User: The target is ribosomal-protein-alanine N-acetyltransferase from a Nitrososphaerota archaeon: MSDFELGTFGYDDLDQIIVIEKASFPDPYPRIVFAWFKLRVGEGFIVARRDGRVVGYLISEVRRGRGHIASMAVATDYRRMGIGEAMARKSIDRLAGRVKQVYLEVRPSNKAAILLYHKLSFEETGKVRKKYYPDGEDAIEMARAV
The starting minibinder is: DDDDRARIKFKINGESYTATFYYDPDFEDDDDDDDTQALVGENDDYRFEMIFKRETVRNFYITIRKFTKDGTLLAEEKVDAYANDVEIEVVI

Backbone model:
């Protein structure tokens, strides 16, 4: 079992989050977007830490009456240790008393994320958002009941 | 304790400001959706709004407004949060 802890994002984590974000996405969030999410969602913005170092984050919110996983990333060297699954399960459990469904968007090319979301009981809804990402890739919507 | 507020340095029309912001859960626009949300801020001199408009979870526009303490709008600028020349910095 991997030795990591989940906690709430604080602004002291921001520099480490930015490193993970830039390594994870071609369209990384700028600092102001992370601050805005923290102010909006509070405890919905969680981090994973190992040995005091941030190794992942997840942002969840209530949006249009549903739970929404807005973004999640795990530092490259810490993948395949169950961190993403743990963050997602904690966030889904937190949302379960407040909404009846949780949804997200994912690149069709991100096969690892899609497999993880299937493991977490998400299914494709059939909704596709054409050219959703800056590089022109579509997003597929996945959702699960809670 | 101060995670419900952020100190932000920003510009409006080339003029620099620093203010403390918090999330305004009561802000609404005419679209009646959750894609427009606001931070409300202030410093000793002015009150501010940052109005975030999401087209996608990865595409944000911000309208930054400056007001007198009594609520008169003084200046406004709309920026793309991802533009290379966006000068918005979280100070804390």
Where do they meet?

Model: The binder's sheet covers a target helix bearing I32, W36, L39 and R40, while a binder loop reaches target Y29 and Y132. All structures and binding changes here are computed, not measured, and reflect how a model judges each variant's interface.

User: The first trial is D30E. Binder D30, in a loop, has no lasting target contact. Does the swap impair binding?

Model: No, predicted binding is left intact. Glutamate keeps the charge and, despite its extra length, finds no steady partner either.

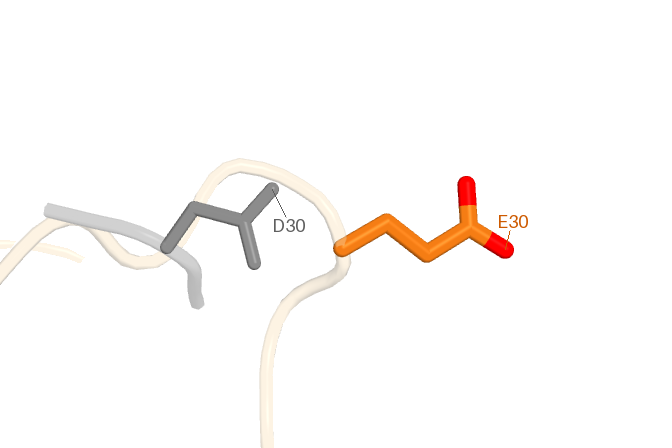
D30E, with the old binder overlaid on the new pose and no target residue within range; close-ups show old side chains gray, new ones orange and target residues blue. Throughout, dashed lines are the polar contacts of just the one model drawn; the text goes by what most predictions agree on, which may be fewer bonds.

User: Binder Y23, on the second strand, rests against target L39 and R40 and hydrogen-bonds to R40. Does Y23P give better affinity than the starting design?

Model: No, poorer predicted affinity. Proline keeps the L39 contact but loses R40 entirely. It lacks both the broad ring and a backbone NH, so it probably covers less of the target and strains the strand.

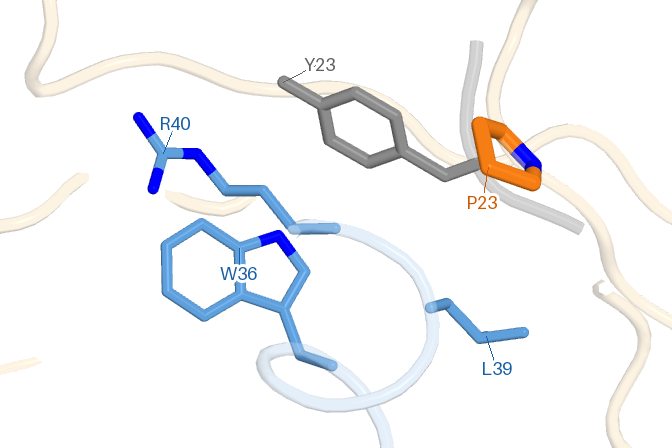
Y23P beside target W36, L39 and R40.

User: On that strand, binder F21 only grazes target L39. Would F21M hurt how the binder sticks?

Model: No, likely no real effect. Methionine grazes L39 too, which suggests that this marginal contact needs no aromatic ring.

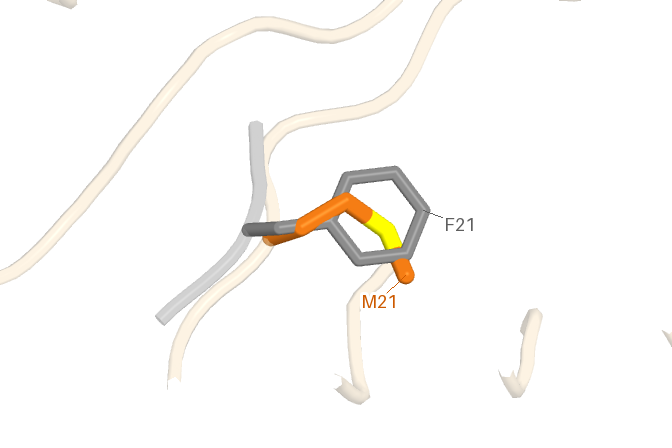
F21M, with no target residue near enough to draw.

User: I92, the binder's last residue, brushes target Y11. Is I92V an upgrade?

Model: No, more of a predicted sidegrade. The shorter valine has no steady target contact, while binder R54 picks up target F37. Neither change appears to matter much.

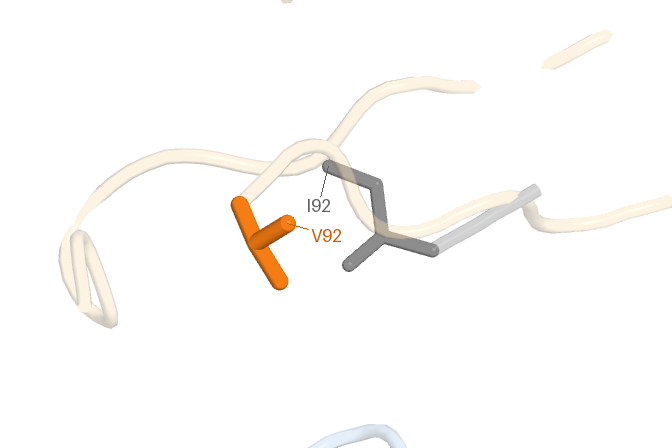
I92V, with the old binder overlaid on the new pose and no target residue within range.

User: Binder R5, on the first strand, lightly touches target Y11 and L39. Does R5M impair binding?

Model: No, binding is predicted to hold. Methionine makes the same faint contacts, so the positive charge seems dispensable.

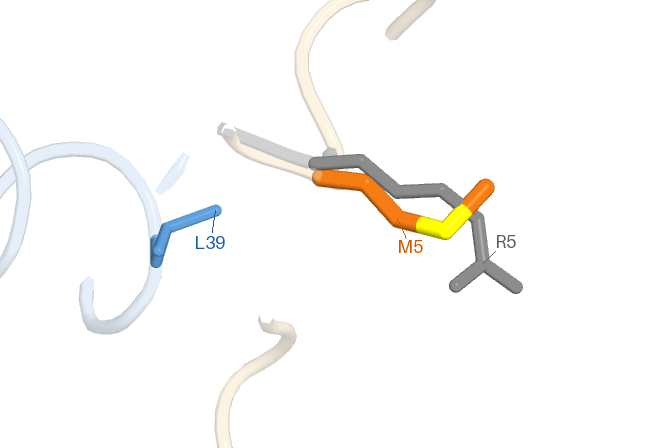
R5M near target L39.

User: Next door, binder A6 sits against target L39. Does A6V improve affinity?

Model: No, the modelled affinity is about equal. Valine touches target Y11 as well as L39, and binder D34 meets target R64. There seems to be room for a small branched side chain, but little reward.

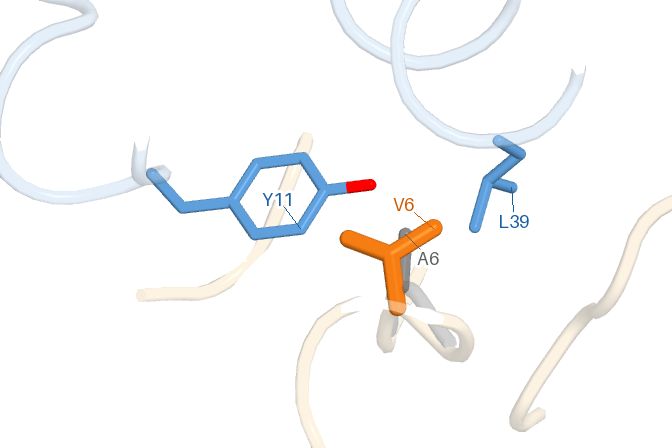
A6V beside target Y11 and L39.

User: Binder D4, in the opening loop, skims target L39. Would D4Y hurt binding?

Model: No, little effect is expected. Tyrosine also just skims L39, so its ring apparently finds nowhere to bury itself.

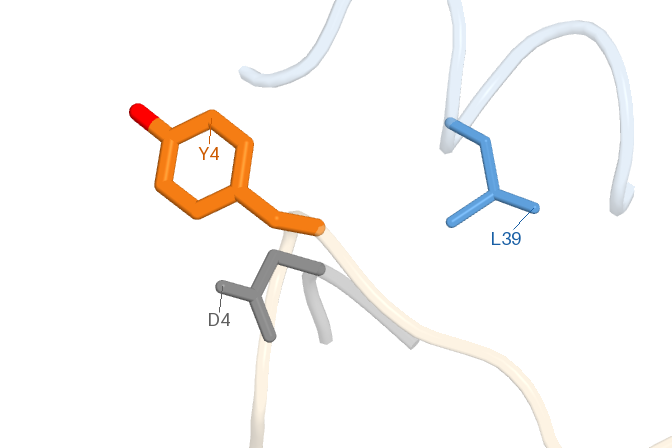
D4Y near target L39.

User: In the same loop, binder D3 leans on target K38. Is D3S an upgrade?

Model: No, it models as a sidegrade. Serine makes only glancing contact with target Y11, K38 and L39. An acid beside that lysine looks attractive, but seems optional here.

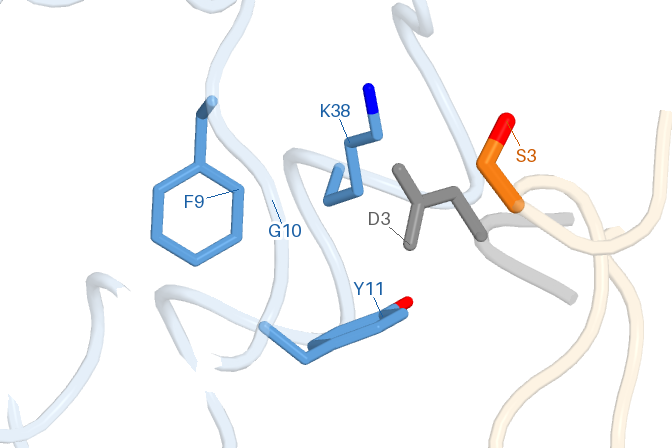
D3S with target F9, G10, Y11 and K38.

User: Back to binder R5 and its faint contact with target Y11 and L39. Does R5F impair binding?

Model: No, predicted binding is preserved. Phenylalanine gets no more purchase on them. With charged, flexible and aromatic side chains faring alike, this position probably lies outside the working interface.

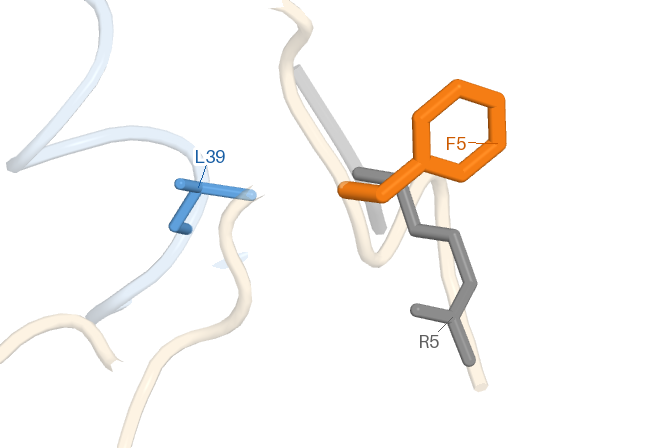
R5F near target L39.

User: Y23F revisits the binder tyrosine that lies against target L39 and hydrogen-bonds to target R40. Does it give better affinity?

Model: No, about equal affinity is predicted. Phenylalanine loses the hydrogen bond but still covers both residues, and binder Q37 now hydrogen-bonds to R40. Taken with Y23P, this suggests that the ring and a regular strand backbone matter more than the hydroxyl.

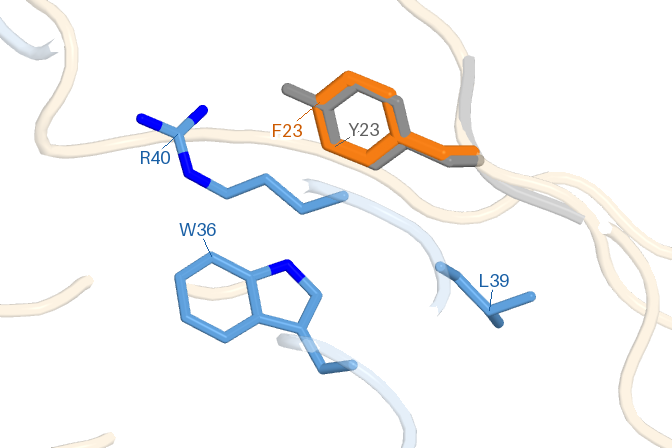
Y23F beside target W36, L39 and R40.

User: Binder V57, in the loop after the fourth strand, nestles against target Y132 and makes backbone hydrogen bonds to target Y29 and Y132. Would V57S hurt?

Model: No, it should help, actually, and it is carried forward as the best design so far. Serine keeps those contacts and adds a hydrogen bond to Y132. Elsewhere, binder M50 replaces I62 against target I32, and binder A81 meets target P30. A small hydroxyl plausibly suits this polar spot better than valine's greasy branch, though the repacking may contribute.

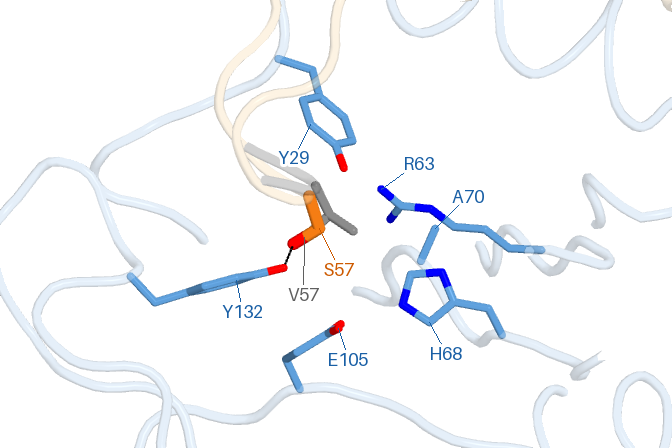
V57S with target Y29, R63, H68, A70, E105 and Y132.

User: With V57S in place, binder A6 touches target Y11 and L39. Is A6L an upgrade?

Model: No, a predicted downgrade. Leucine keeps both contacts and reaches target A35, but the binder's M50 and A81 contacts vanish and I62 returns to target I32. Since valine is tolerated in the starting design, leucine may be just large enough to nudge the binder out of its better seating.

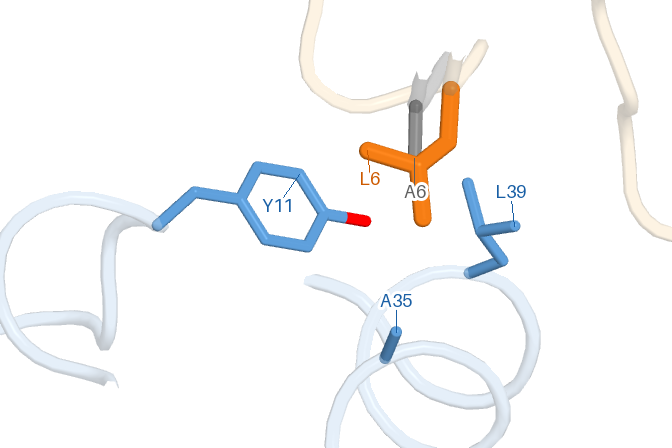
A6L among target Y11, A35 and L39.

User: Binder D34, in an acidic loop, now forms a salt bridge with target R64. Does D34L impair binding?

Model: No, binding stays intact in the prediction. Leucine has no steady target contact, and a salt bridge between binder D3 and target K38 also disappears. Such exposed charge pairs often contribute little, and neighbouring binder aspartates may compensate at R64.

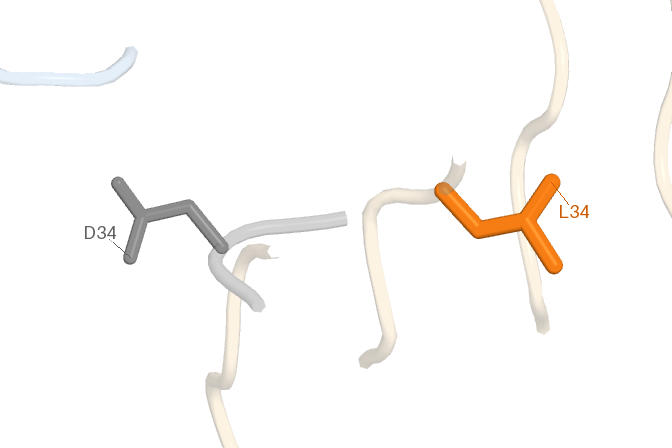
D34L, with the old binder overlaid on the new pose and no target residue within range.

User: Binder V86, in the closing loop, presses against target I32. Does V86E give better affinity than the best design so far?

Model: Yes, better predicted affinity, so V57S/V86E becomes the best design so far. Glutamate gives up I32 and only brushes target R31. A negative charge near that arginine could help, but no salt bridge appears from E86, and its contacts don't really explain the gain.

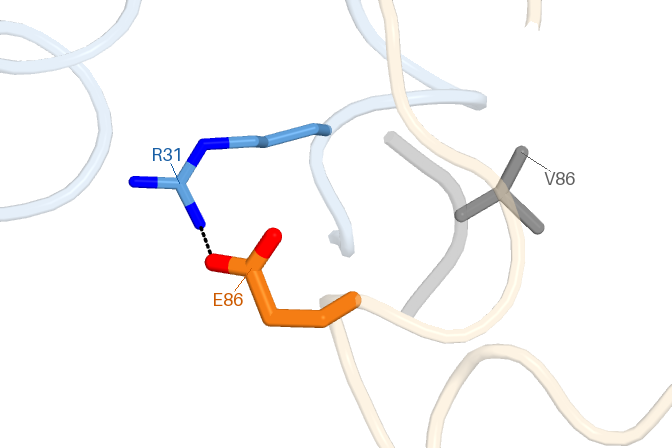
V86E near target R31, with the old binder overlaid on the new pose.

User: In this design, binder I92 lies firmly against target Y11. Would I92V hurt now?

Model: No, again likely no real effect. This time valine holds on to Y11, so isoleucine's extra carbon seems unnecessary.

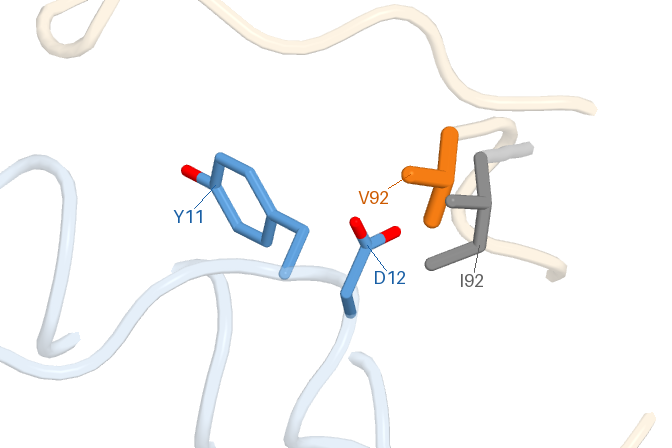
I92V beside target Y11 and D12.

User: Binder E89, also in the closing loop, has no stable target partner. Is E89D an upgrade?

Model: No, a computed sidegrade. Aspartate settles against target R31 and forms a salt bridge, but binder D85 loses its own bridge to R31, and binder V90 leaves target L14. The arginine seems simply to trade partners.

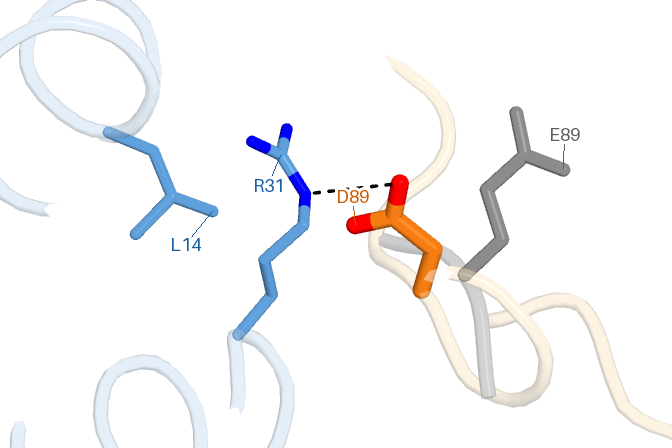
E89D with target L14 and R31.

User: Binder D85 sits against target P30 and R31, with a salt bridge to R31 and a hydrogen bond to its backbone. Does D85E impair binding?

Model: No, predicted binding is about unchanged. Glutamate keeps only the P30 contact, while binder R58 gains a hydrogen bond to target Y29. That may offset the loss, or the links to R31 may be worth less than they look.

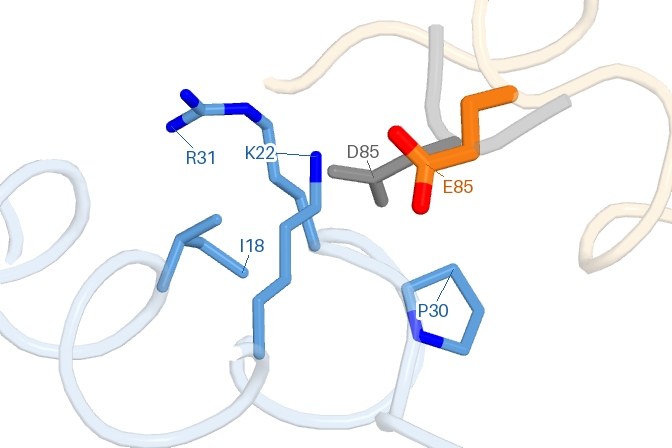
D85E with target I18, K22, P30 and R31.

User: Which design comes out best overall?

Model: V57S/V86E, which is predicted to bind far better than the starting design, with a confidently modelled interface: DDDDRARIKFKINGESYTATFYYDPDFEDDDDDDDTQALVGENDDYRFEMIFKRETSRNFYITIRKFTKDGTLLAEEKVDAYANDEEIEVVI

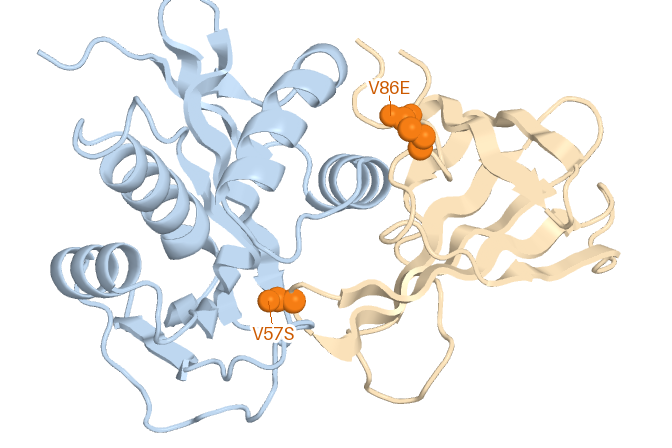
The final complex, with the target pale blue, the binder pale orange and side chains differing from the start as orange spheres.

User: What does this target want from a binder?

Model: The predictions favor a hydrophobic sheet face over the target helix. Binder I8, L39, M50, F52, F60 and I88 together cover target I32, V33, W36, F37 and L39. Beside that patch, binder R54 pairs with target E61, and binder R58 reaches among target F25, Y29 and Y133 to form salt bridges with E21 and D27. None of these positions is swapped, so their importance is inferred from contacts.

The trials favor serine over valine at binder 57, where the backbone hydrogen-bonds to target Y29 and Y132, although the extra bond seen with V57S is absent from the final model. They also favor glutamate over valine at binder 86, near target R31, for reasons that remain uncertain. Binder 23 does best with an aromatic ring against target L39 and R40, and binder 6 with a small side chain such as alanine or valine.

The swaps to avoid are proline at 23 and leucine at 6. Adding bulk at binder 4 or 5, or rearranging exposed salt bridges at the rim, makes little predicted difference.